# Point mutations in an antibody Fv against a DUF1858 domain-containing protein

The target was a DUF1858 domain-containing protein from Eubacteriales.

Target sequence: MKFNSRTKATEIMNEYPWLLDELIKVDGRFKAAKSPVGKIMLKNATVADICKFAKVDEGTLLENLEKFVKDHENK

Starting Fv, with heavy (HC) and light (LC) chains each numbered sequentially: VH: QVQLVQSGAEVKKPGASVKVSCKAFGYTFTDYVIHWVRQAPGQGLEWVGWIIPEDGATNYAQKFQGRVTMTRDTSISTAYMELSRLRSDDTAVYYCARLVFPGTEGDIWGQGTMVTVSS VL: DIQMTQSPSSVSASVGDRVTIACRASESIYPFLNWYQQRPGKAPQLLIYAANDLESGVPSRFSGSGSGTDFTLTINSLQPEDFATYYCQQIGSETFTFGGGTKLEIK

A model of the two together, with the target as the first chain:
């Protein structure tokens, strides 16, 4: 799928259920998204919302998402 | 239009239980976490716990473990908090709240329910 | 549960003053720290989230800062409506915890 600042967090996690584990490896702040509370709190959140809340650089996150998907698809 | 409406004030004796209701309007009840927060007169805010209405999962502050039970009825979009073995220091206003991911939607607080525990 | 220590418990100040309120967490929680304002007889209202981001409609005289375990709320040029009680809240774990509160009173 295409990743941009308006992409919903839940759409990413549904399409690529493995991707959150890769994000956690590079930044432990994303571990909160695996909890039931975190999952509900993020139900309507976009990439932009997550980056603002967690104080993560949006460009870096988008690059990592694209890289992880590309690397996974080349297997 | 989005709101949480709580049941009315309660007066209880020590040792009794109280069950406060919190009805949701204007949004999909099962999409959000409901928190319970209390405030004793002249005191600070105290988080009691949360419930996930979709599956009924709960988590309680350690102080309330064993005395609090949070439930919900999704058919009427209503959350409940029951506190047992009441004592005078449980006298407080009890709020339910839909606390959301900040910067996306606003938080919604119920109007509060005064519970008075006196002999 | 993560303990939140808030200080001072109260402060007297005048309109136009600058006030700083501190909050310390028992564990590292950055950026998962909120600030609430509560006026008498009202439910709490979110002022600041993610340590330093203003909620929509909050005046720019409010600011937040901090990292790790130590956080501050600053109110520049106090207005009459700012005399209220302020709470920090951590949301960095599966439990939520409020600080003890700071009552801001008119001098």
């Amino acid at each position: 799928m295409k990743f941009n600042s308006r992409t919903k967090a839940t759409e990413i996690m549904n399409e690529y259920p493995w991707l959150l584990d890769e994000l956690i490896k590079v930044d432990g702040r994303f571990k909160a998204a695996k909890s039931p509370v975190g999952k509900i709190m993020l139900k309507n959140a976009t990439v932009a919302d997550i980056c603002k809340f967690a104080k993560v650089d949006e460009g870096t996150l988008l690059e990592n998402l694209e890289k992880f998907v590309k690397d996974h698809e080349n297997k | 239009q989005v709101q949480l409406v709580q049941s009315g004030a309660e007066v209880k004796k020590p040792g009794a239980s109280v069950k406060v209701s919190c009805k949701a309007f204007g949004y999909t009840f099962t999409d959000y976490v409901i928190h319970w927060v209390r405030q004793a007169p002249g005191q600070g805010l105290e988080w009691v716990g949360w419930i996930i209405p979709e599956d009924g999962a709960t988590n309680y502050a350690q102080k309330f473990q064993g005395r609090v039970t949070m439930t919900r009825d999704t058919s009427i979009s209503t959350a409940y908090m029951e506190l047992s073995r009441l004592r005078s220091d449980d006298t407080a206003v009890y709020y339910c709240a839909r606390l959301v991911f900040p910067g996306t939607e606003g938080d919604i607080w119920g109007q509060g329910t005064m519970v008075t525990v006196s002999s | 549960d993560i303990q939140m220590t808030q200080s001072p418990s109260s402060v007297s100040a005048s309109v136009g003053d600058r006030v700083t309120i501190a909050c310390r967490a028992s564990e590292s929680i950055y950026p998962f720290l909120n600030w609430y304002q509560q006026r008498p007889g009202k439910a709490p209202q979110l002022l600041i989230y993610a340590a330093n981001d203003l909620e929509s409609g909050v005046p720019s005289r409010f600011s937040g800062s901090g990292s790790g375990t130590d956080f501050t709320l600053t109110i520049n040029s106090l207005q009459p409506e700012d005399f209220a009680t302020y709470y920090c809240q951590q949301i960095g774990s599966e439990t939520f915890t409020f600080g003890g509160g700071t009552k801001l009173e008119i001098k």

Binding was never measured, and every structure and outcome described here was computed by prediction.

## CDR-L3 and CDR-H3

Round 1 tested LC F96R in CDR-L3, where the phenylalanine only grazed target Met41. With this mutation introduced, binding was predicted to stay about the same, and the parent, the best design up to that point, was kept. The arginine brushed target Val37 and Met41, probably too lightly for its charge to matter.

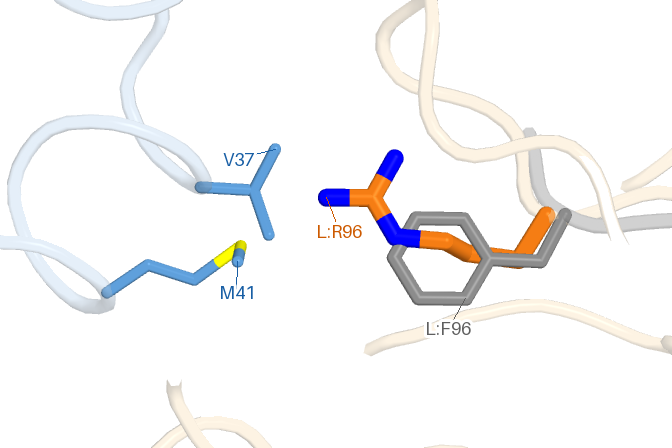
LC F96R beside target Val37 and Met41, with the old side chain in gray, the new one in orange and target residues in blue. Dashes in these pictures mark polar contacts in a single prediction; only those that persist from model to model count as bonds in the text.

Round 2 tested HC P102I in CDR-H3, where the proline rested against target Phe53. The predicted outcome was a large gain in binding, and the variant became the parent. The isoleucine kept target Phe53 and also reached Met41, Ala45 and Asp49. Elsewhere, HC Glu54 gained a salt bridge with target Lys43, while HC Phe101 lost its contact with target Phe53. The larger, branched side chain likely filled a mostly nonpolar patch that proline had covered only in part.

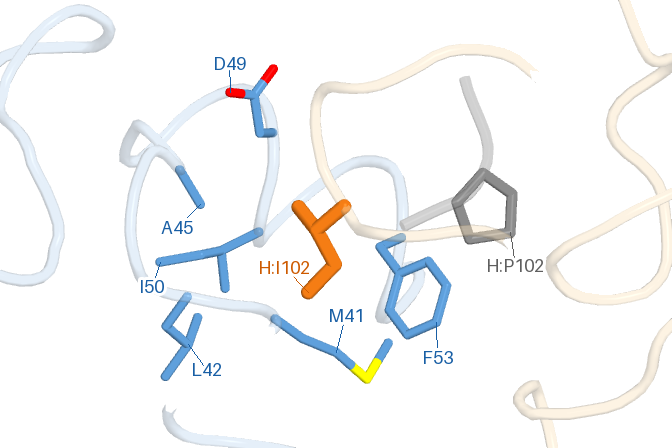
HC P102I among target Met41, Leu42, Ala45, Asp49, Ile50 and Phe53, with the old binder superimposed on the new pose.

## The light-chain face

Round 3 made LC D53R in CDR-L2, replacing an aspartate that formed a salt bridge with target Lys55. On this binder, the mutation sent predicted binding far below that of the parent, and it was dropped. The variant could not be placed on the target with confidence. Reversing the charge presumably turned an attraction to the lysine into a repulsion.

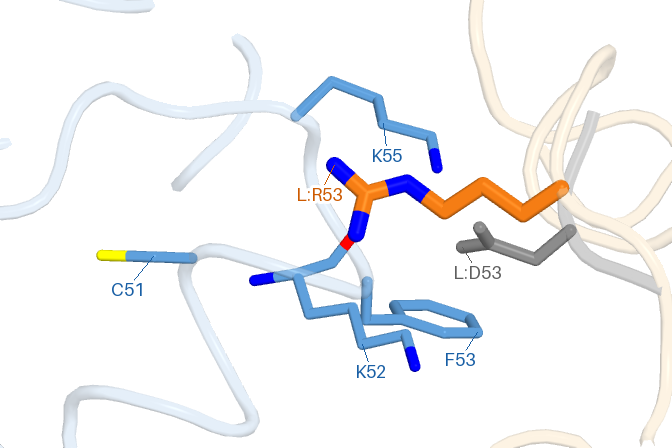
LC D53R, overlaid on the parent's pose, near target Lys52, Phe53 and Lys55.

Round 4 examined LC Y30S in CDR-L1, where the tyrosine lay against target Lys55. Applied to the parent, it was predicted to be highly detrimental to binding and was not kept. No reliable bound arrangement emerged. Serine retains a hydroxyl but lacks the ring, which suggested that the broad aromatic surface was the useful feature.

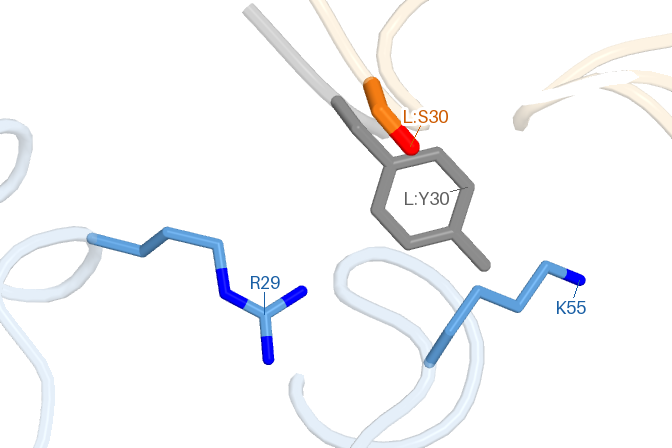
LC Y30S with target Arg29 and Lys55.

Round 5 tested LC F96I, at a CDR-L3 phenylalanine that in the current parent packed against target Val37. When isoleucine was introduced, binding was predicted to weaken, so the parent stood. The new residue made no consistent contact with the target, although LC Phe32 picked up target Ala32. Since the long arginine had been tolerated in the earlier parent, reach may have mattered more here than hydrophobicity.

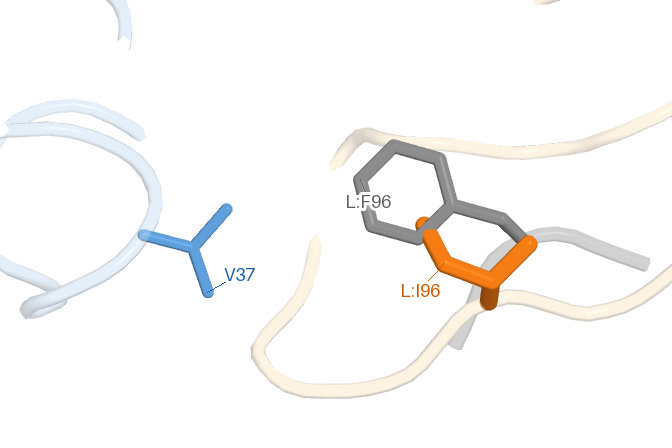
LC F96I with target Val37.

Round 6 made LC P31S in CDR-L1, where the proline contacted target Ala54 and Lys55. The computed outcome was a gain in binding, and the mutation was carried forward with HC P102I. The serine stayed against target Lys55 and formed a hydrogen bond to the backbone of target Phe53. LC Tyr30 shifted from target Lys55 to Gly28 and Arg29, and LC Ala50 gained a backbone hydrogen bond to target Lys55. Exchanging a rigid ring for a small hydrogen-bond donor probably let the loop settle more closely around the end of this target helix.

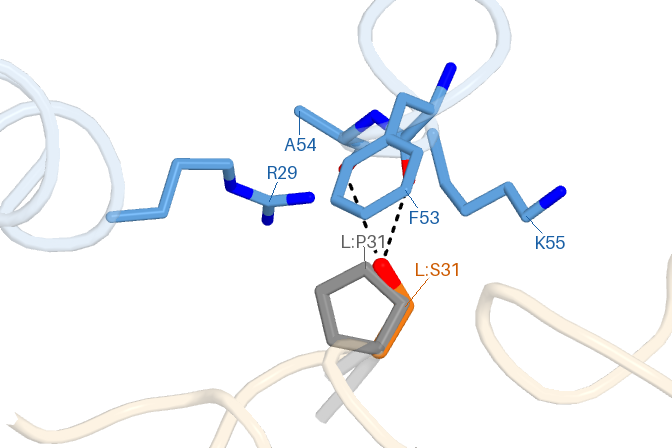
LC P31S with target Arg29, Phe53, Ala54 and Lys55.

## CDR-H3 and CDR-L1

Round 7 examined HC V100T in CDR-H3, where the valine made only glancing contact with target Met41. The mutation brought predicted binding down relative to the parent and was set aside. The threonine had no persistent target contact. So small a change in contacts did not explain the result, though a polar group may have disturbed packing within the binder.

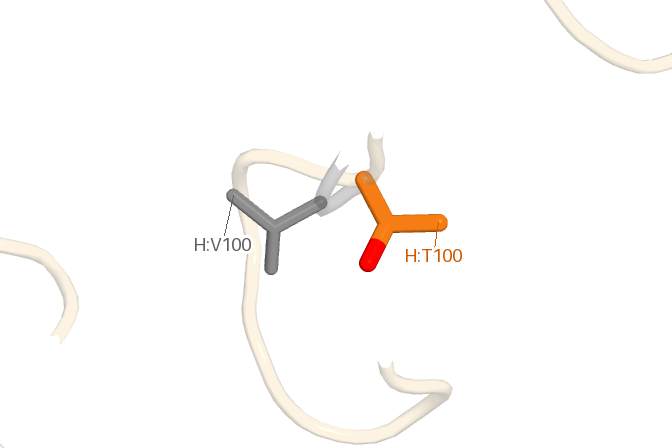
HC V100T, with no target residue near enough to be drawn.

Round 8 tested LC Y30L, at the CDR-L1 tyrosine that now lay over target Gly28 and Arg29. Applied to this binder, it was predicted to be strongly detrimental, and the tyrosine was retained. The modelled complex was too uncertain to assign contacts. A flat ring can lie along a glycine and an arginine side chain, and branched leucine, although hydrophobic, likely could not reproduce that fit.

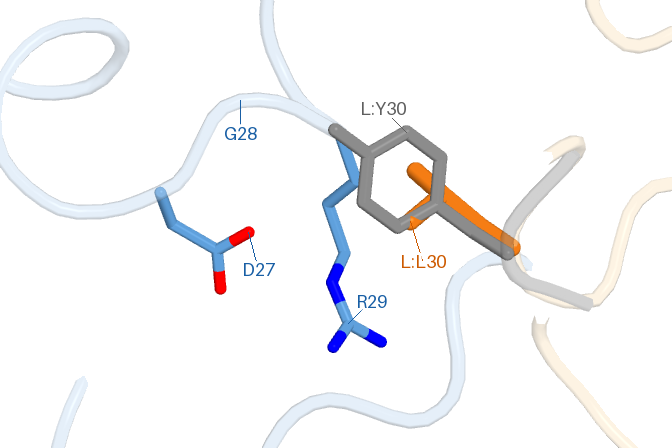
LC Y30L, overlaid on the parent's pose, beside target Asp27, Gly28 and Arg29.

Round 9 made HC F101L in CDR-H3, where the phenylalanine packed against Ile40 and Met41 on a target helix. With leucine introduced, binding was expected to remain about the same, and the parent was unchanged. The leucine touched the same residues, implying that these contacts did not require an aromatic ring.

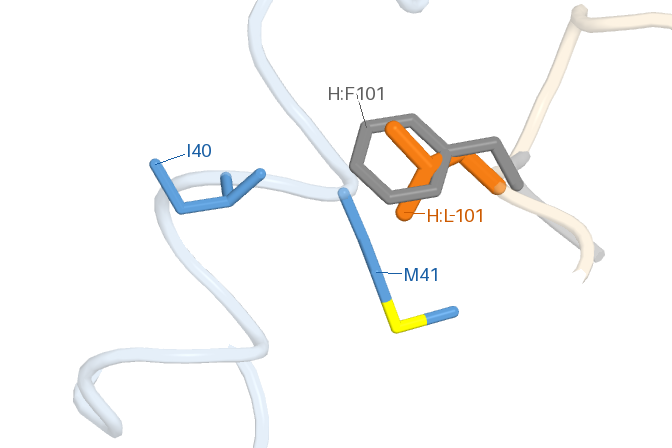
HC F101L with target Ile40 and Met41.

Round 10 examined LC S31N, replacing the CDR-L1 serine that touched target Lys55 and hydrogen-bonded to the backbone of target Phe53. The predicted outcome was a loss of binding, so serine stayed. Asparagine kept the backbone bond and added a hydrogen bond to target Arg29, but gave up target Lys55.

Several other contacts changed. HC Asp31 gained packing with target Lys43, LC Phe32 traded target Ala54 for Ala32, and LC Tyr49 gained a hydrogen bond to target Lys52. LC Ile91 lost its packing with target Phe53, as did LC Glu94 with target Ser35. The larger amide may have gained its polar contacts at the expense of the surrounding fit.

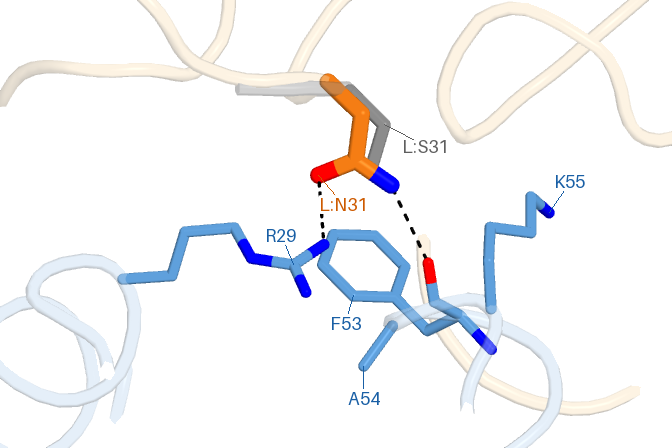
LC S31N with target Arg29, Phe53, Ala54 and Lys55.

Round 11 tested HC F101Y, at the CDR-H3 ring that contacted target Ile40 and Met41. This mutation left predicted binding level with the parent and was not adopted. The tyrosine packed against target Met41 alone. Its hydroxyl found no partner on the target, and the lost Ile40 contact appeared to be worth little.

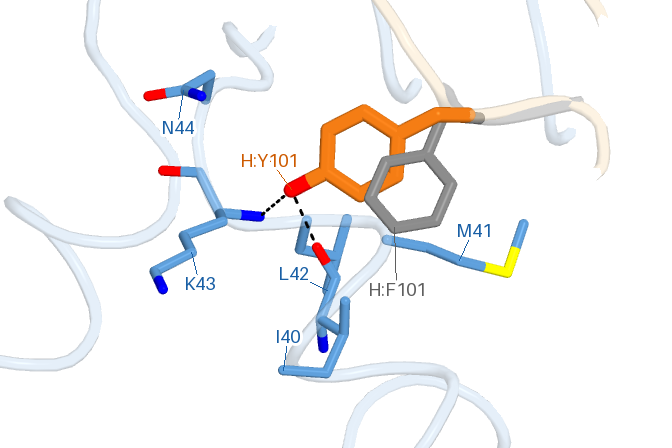
HC F101Y beside target Ile40, Met41, Leu42, Lys43 and Asn44.

## Side chains facing target Phe53 and Val37

Round 12 made LC A50L in CDR-L2, where the alanine sat against target Phe53 and made a backbone hydrogen bond to target Lys55. Applied to the parent, it was predicted to be severely detrimental to binding and was discarded. No dependable pose was obtained. The space probably accommodated little more than a methyl group, so leucine would have pushed the surfaces apart and strained the hydrogen bond.

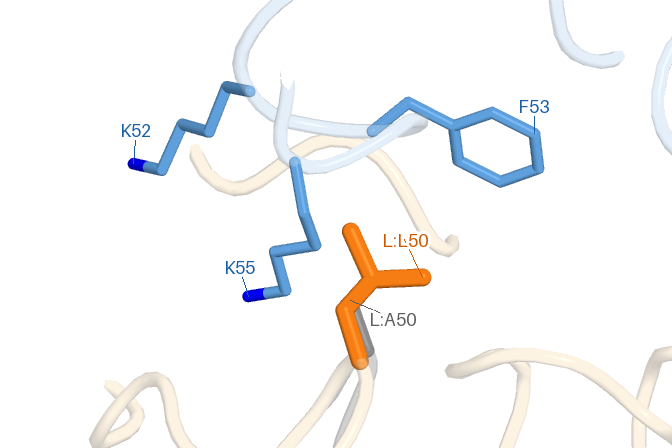
LC A50L with target Lys52, Phe53 and Lys55.

Round 13 examined LC F32I in CDR-L1, where the ring spanned target Arg29, Phe53 and Ala54. Once isoleucine was introduced, binding was predicted to weaken greatly, and the parent was kept. The isoleucine reached only target Phe53, and LC Tyr30 lost its contact with target Gly28. The shorter side chain apparently could not bridge these separate helical segments.

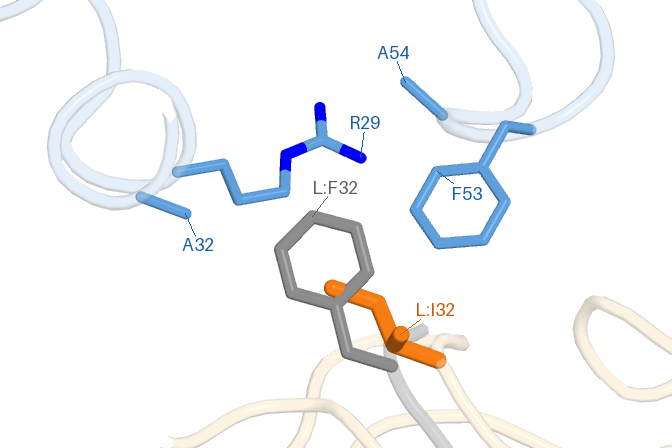
LC F32I with target Arg29, Ala32, Phe53 and Ala54.

Round 14 tested HC V33T in CDR-H1, where the valine packed against target Val37 and Ile40. The modelled outcome was a large loss of binding, and valine was retained. The variant's position on the target was uncertain. Because threonine nearly matches valine in shape, the likely cost was placing a hydroxyl against nonpolar side chains that could not hydrogen-bond to it.

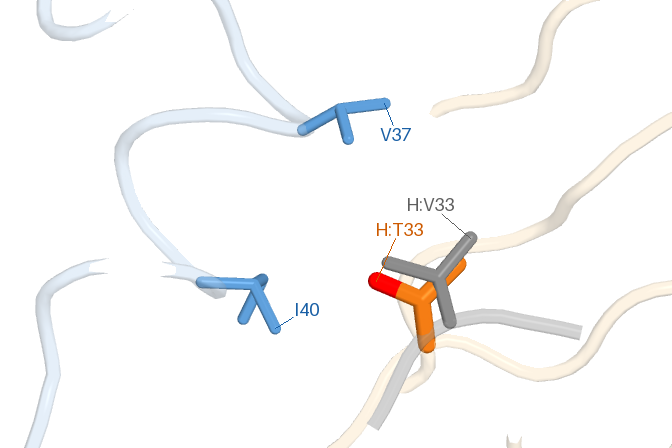
HC V33T with target Val37 and Ile40.

Round 15 made LC F32V, at the CDR-L1 phenylalanine touching target Arg29, Phe53 and Ala54. It put predicted binding far below the parent's and was not carried forward. No trustworthy complex was available to inspect. Together with the isoleucine result, this suggested that a beta-branched aliphatic residue could not replace the reach and flat face of the ring.

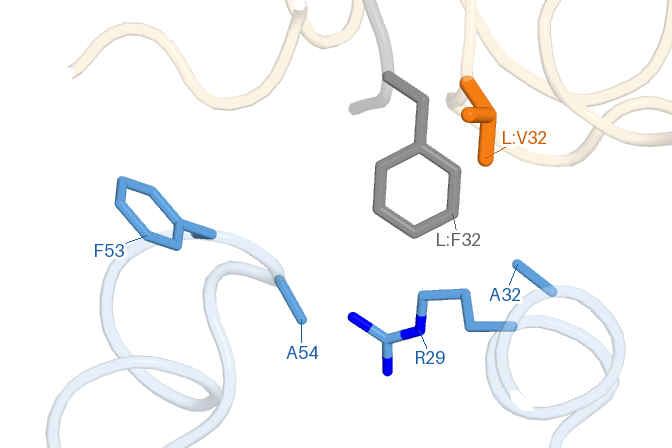
LC F32V with target Arg29, Ala32, Phe53 and Ala54.

## The loops facing target Arg29, Lys55 and Met41

Round 16 examined LC Y30K, replacing the CDR-L1 tyrosine over target Gly28 and Arg29. Applied to this binder, it was predicted to be very detrimental, and the parent remained. The variant had no well-defined pose. Repulsion from target Arg29 may have contributed, but loss of the ring was the simpler explanation, since serine and leucine had fared similarly.

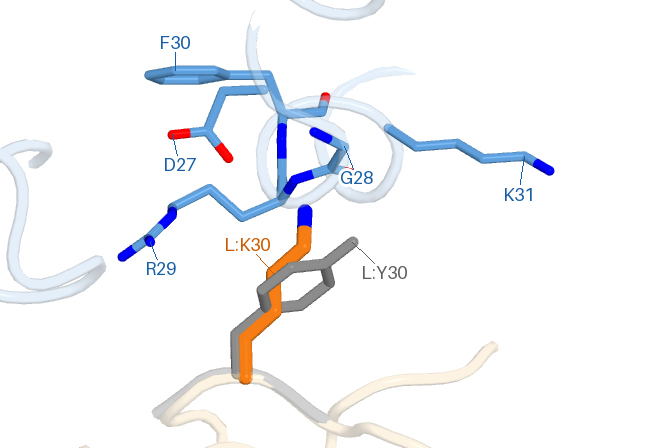
LC Y30K, overlaid on the parent's pose, near target Asp27, Gly28, Arg29, Phe30 and Lys31.

Round 17 tested LC S31R, at the CDR-L1 serine that bonded to the target Phe53 backbone and lay against target Lys55. With arginine introduced, binding was expected to weaken sharply, and the mutation was dropped. Its contacts could not be assigned reliably. As with asparagine, size was a plausible cause, here compounded by a positive charge near target Lys52 and Lys55.

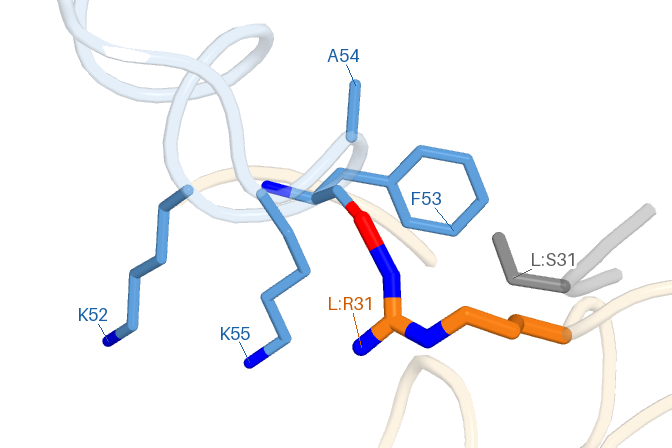
LC S31R with target Lys52, Phe53, Ala54 and Lys55.

Round 18 made HC F101S, at the CDR-H3 phenylalanine resting on target Ile40 and Met41. The predicted outcome was a gain in binding, and the variant became the parent. The serine formed a hydrogen bond to the backbone of target Met41. Neighbouring HC Ile102 gained target Leu42 and Ile50, and HC Asp31 packed against target Lys43. Leucine and tyrosine had preserved the bulk to no effect, so the benefit probably came from a short polar side chain that bonded to the backbone and let HC Ile102 sit deeper.

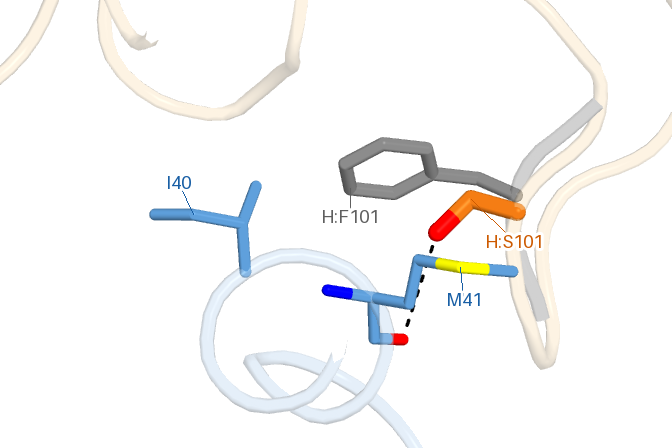
HC F101S with target Ile40 and Met41.

## The interface as a whole

The best design combined HC P102I, LC P31S and HC F101S, and was predicted to bind far better than the starting Fv.

Final sequence: VH: QVQLVQSGAEVKKPGASVKVSCKAFGYTFTDYVIHWVRQAPGQGLEWVGWIIPEDGATNYAQKFQGRVTMTRDTSISTAYMELSRLRSDDTAVYYCARLVSIGTEGDIWGQGTMVTVSS VL: DIQMTQSPSSVSASVGDRVTIACRASESIYSFLNWYQQRPGKAPQLLIYAANDLESGVPSRFSGSGSGTDFTLTINSLQPEDFATYYCQQIGSETFTFGGGTKLEIK

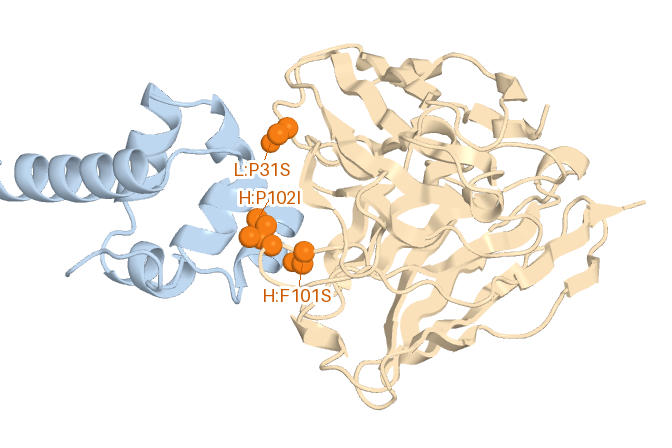
The final complex, with the target in pale blue, the binder in pale orange and the side chains from HC F101S, HC P102I and LC P31S as orange spheres.

The predictions favored a binder that surrounded target Phe53 and covered the nonpolar surface beside it. On the heavy chain, this meant a hydrophobic HC Ile102 reaching from target Met41 and Leu42 to Ile50 and Phe53, a small hydrogen-bonding HC Ser101 next to it, and a nonpolar HC Val33 against target Val37 and Ile40. HC Trp50 and Ile52 packed nearby, and HC Asp31 and Glu54 paired with target Lys43, although these positions were not varied.

On the light chain, the predictions favored aromatic rings at LC Tyr30 and Phe32, small side chains at LC Ser31 and Ala50, and an acidic LC Asp53 opposite target Lys55. The hydrogen bond from LC Ser31 was not seen in the final model, so its small size may have mattered more than that bond.

The changes to avoid, by these predictions, were removing either CDR-L1 ring, enlarging LC Ser31 or Ala50, placing positive charge near target Lys55, making HC Val33 or Val100 polar, and shortening LC Phe96 to isoleucine.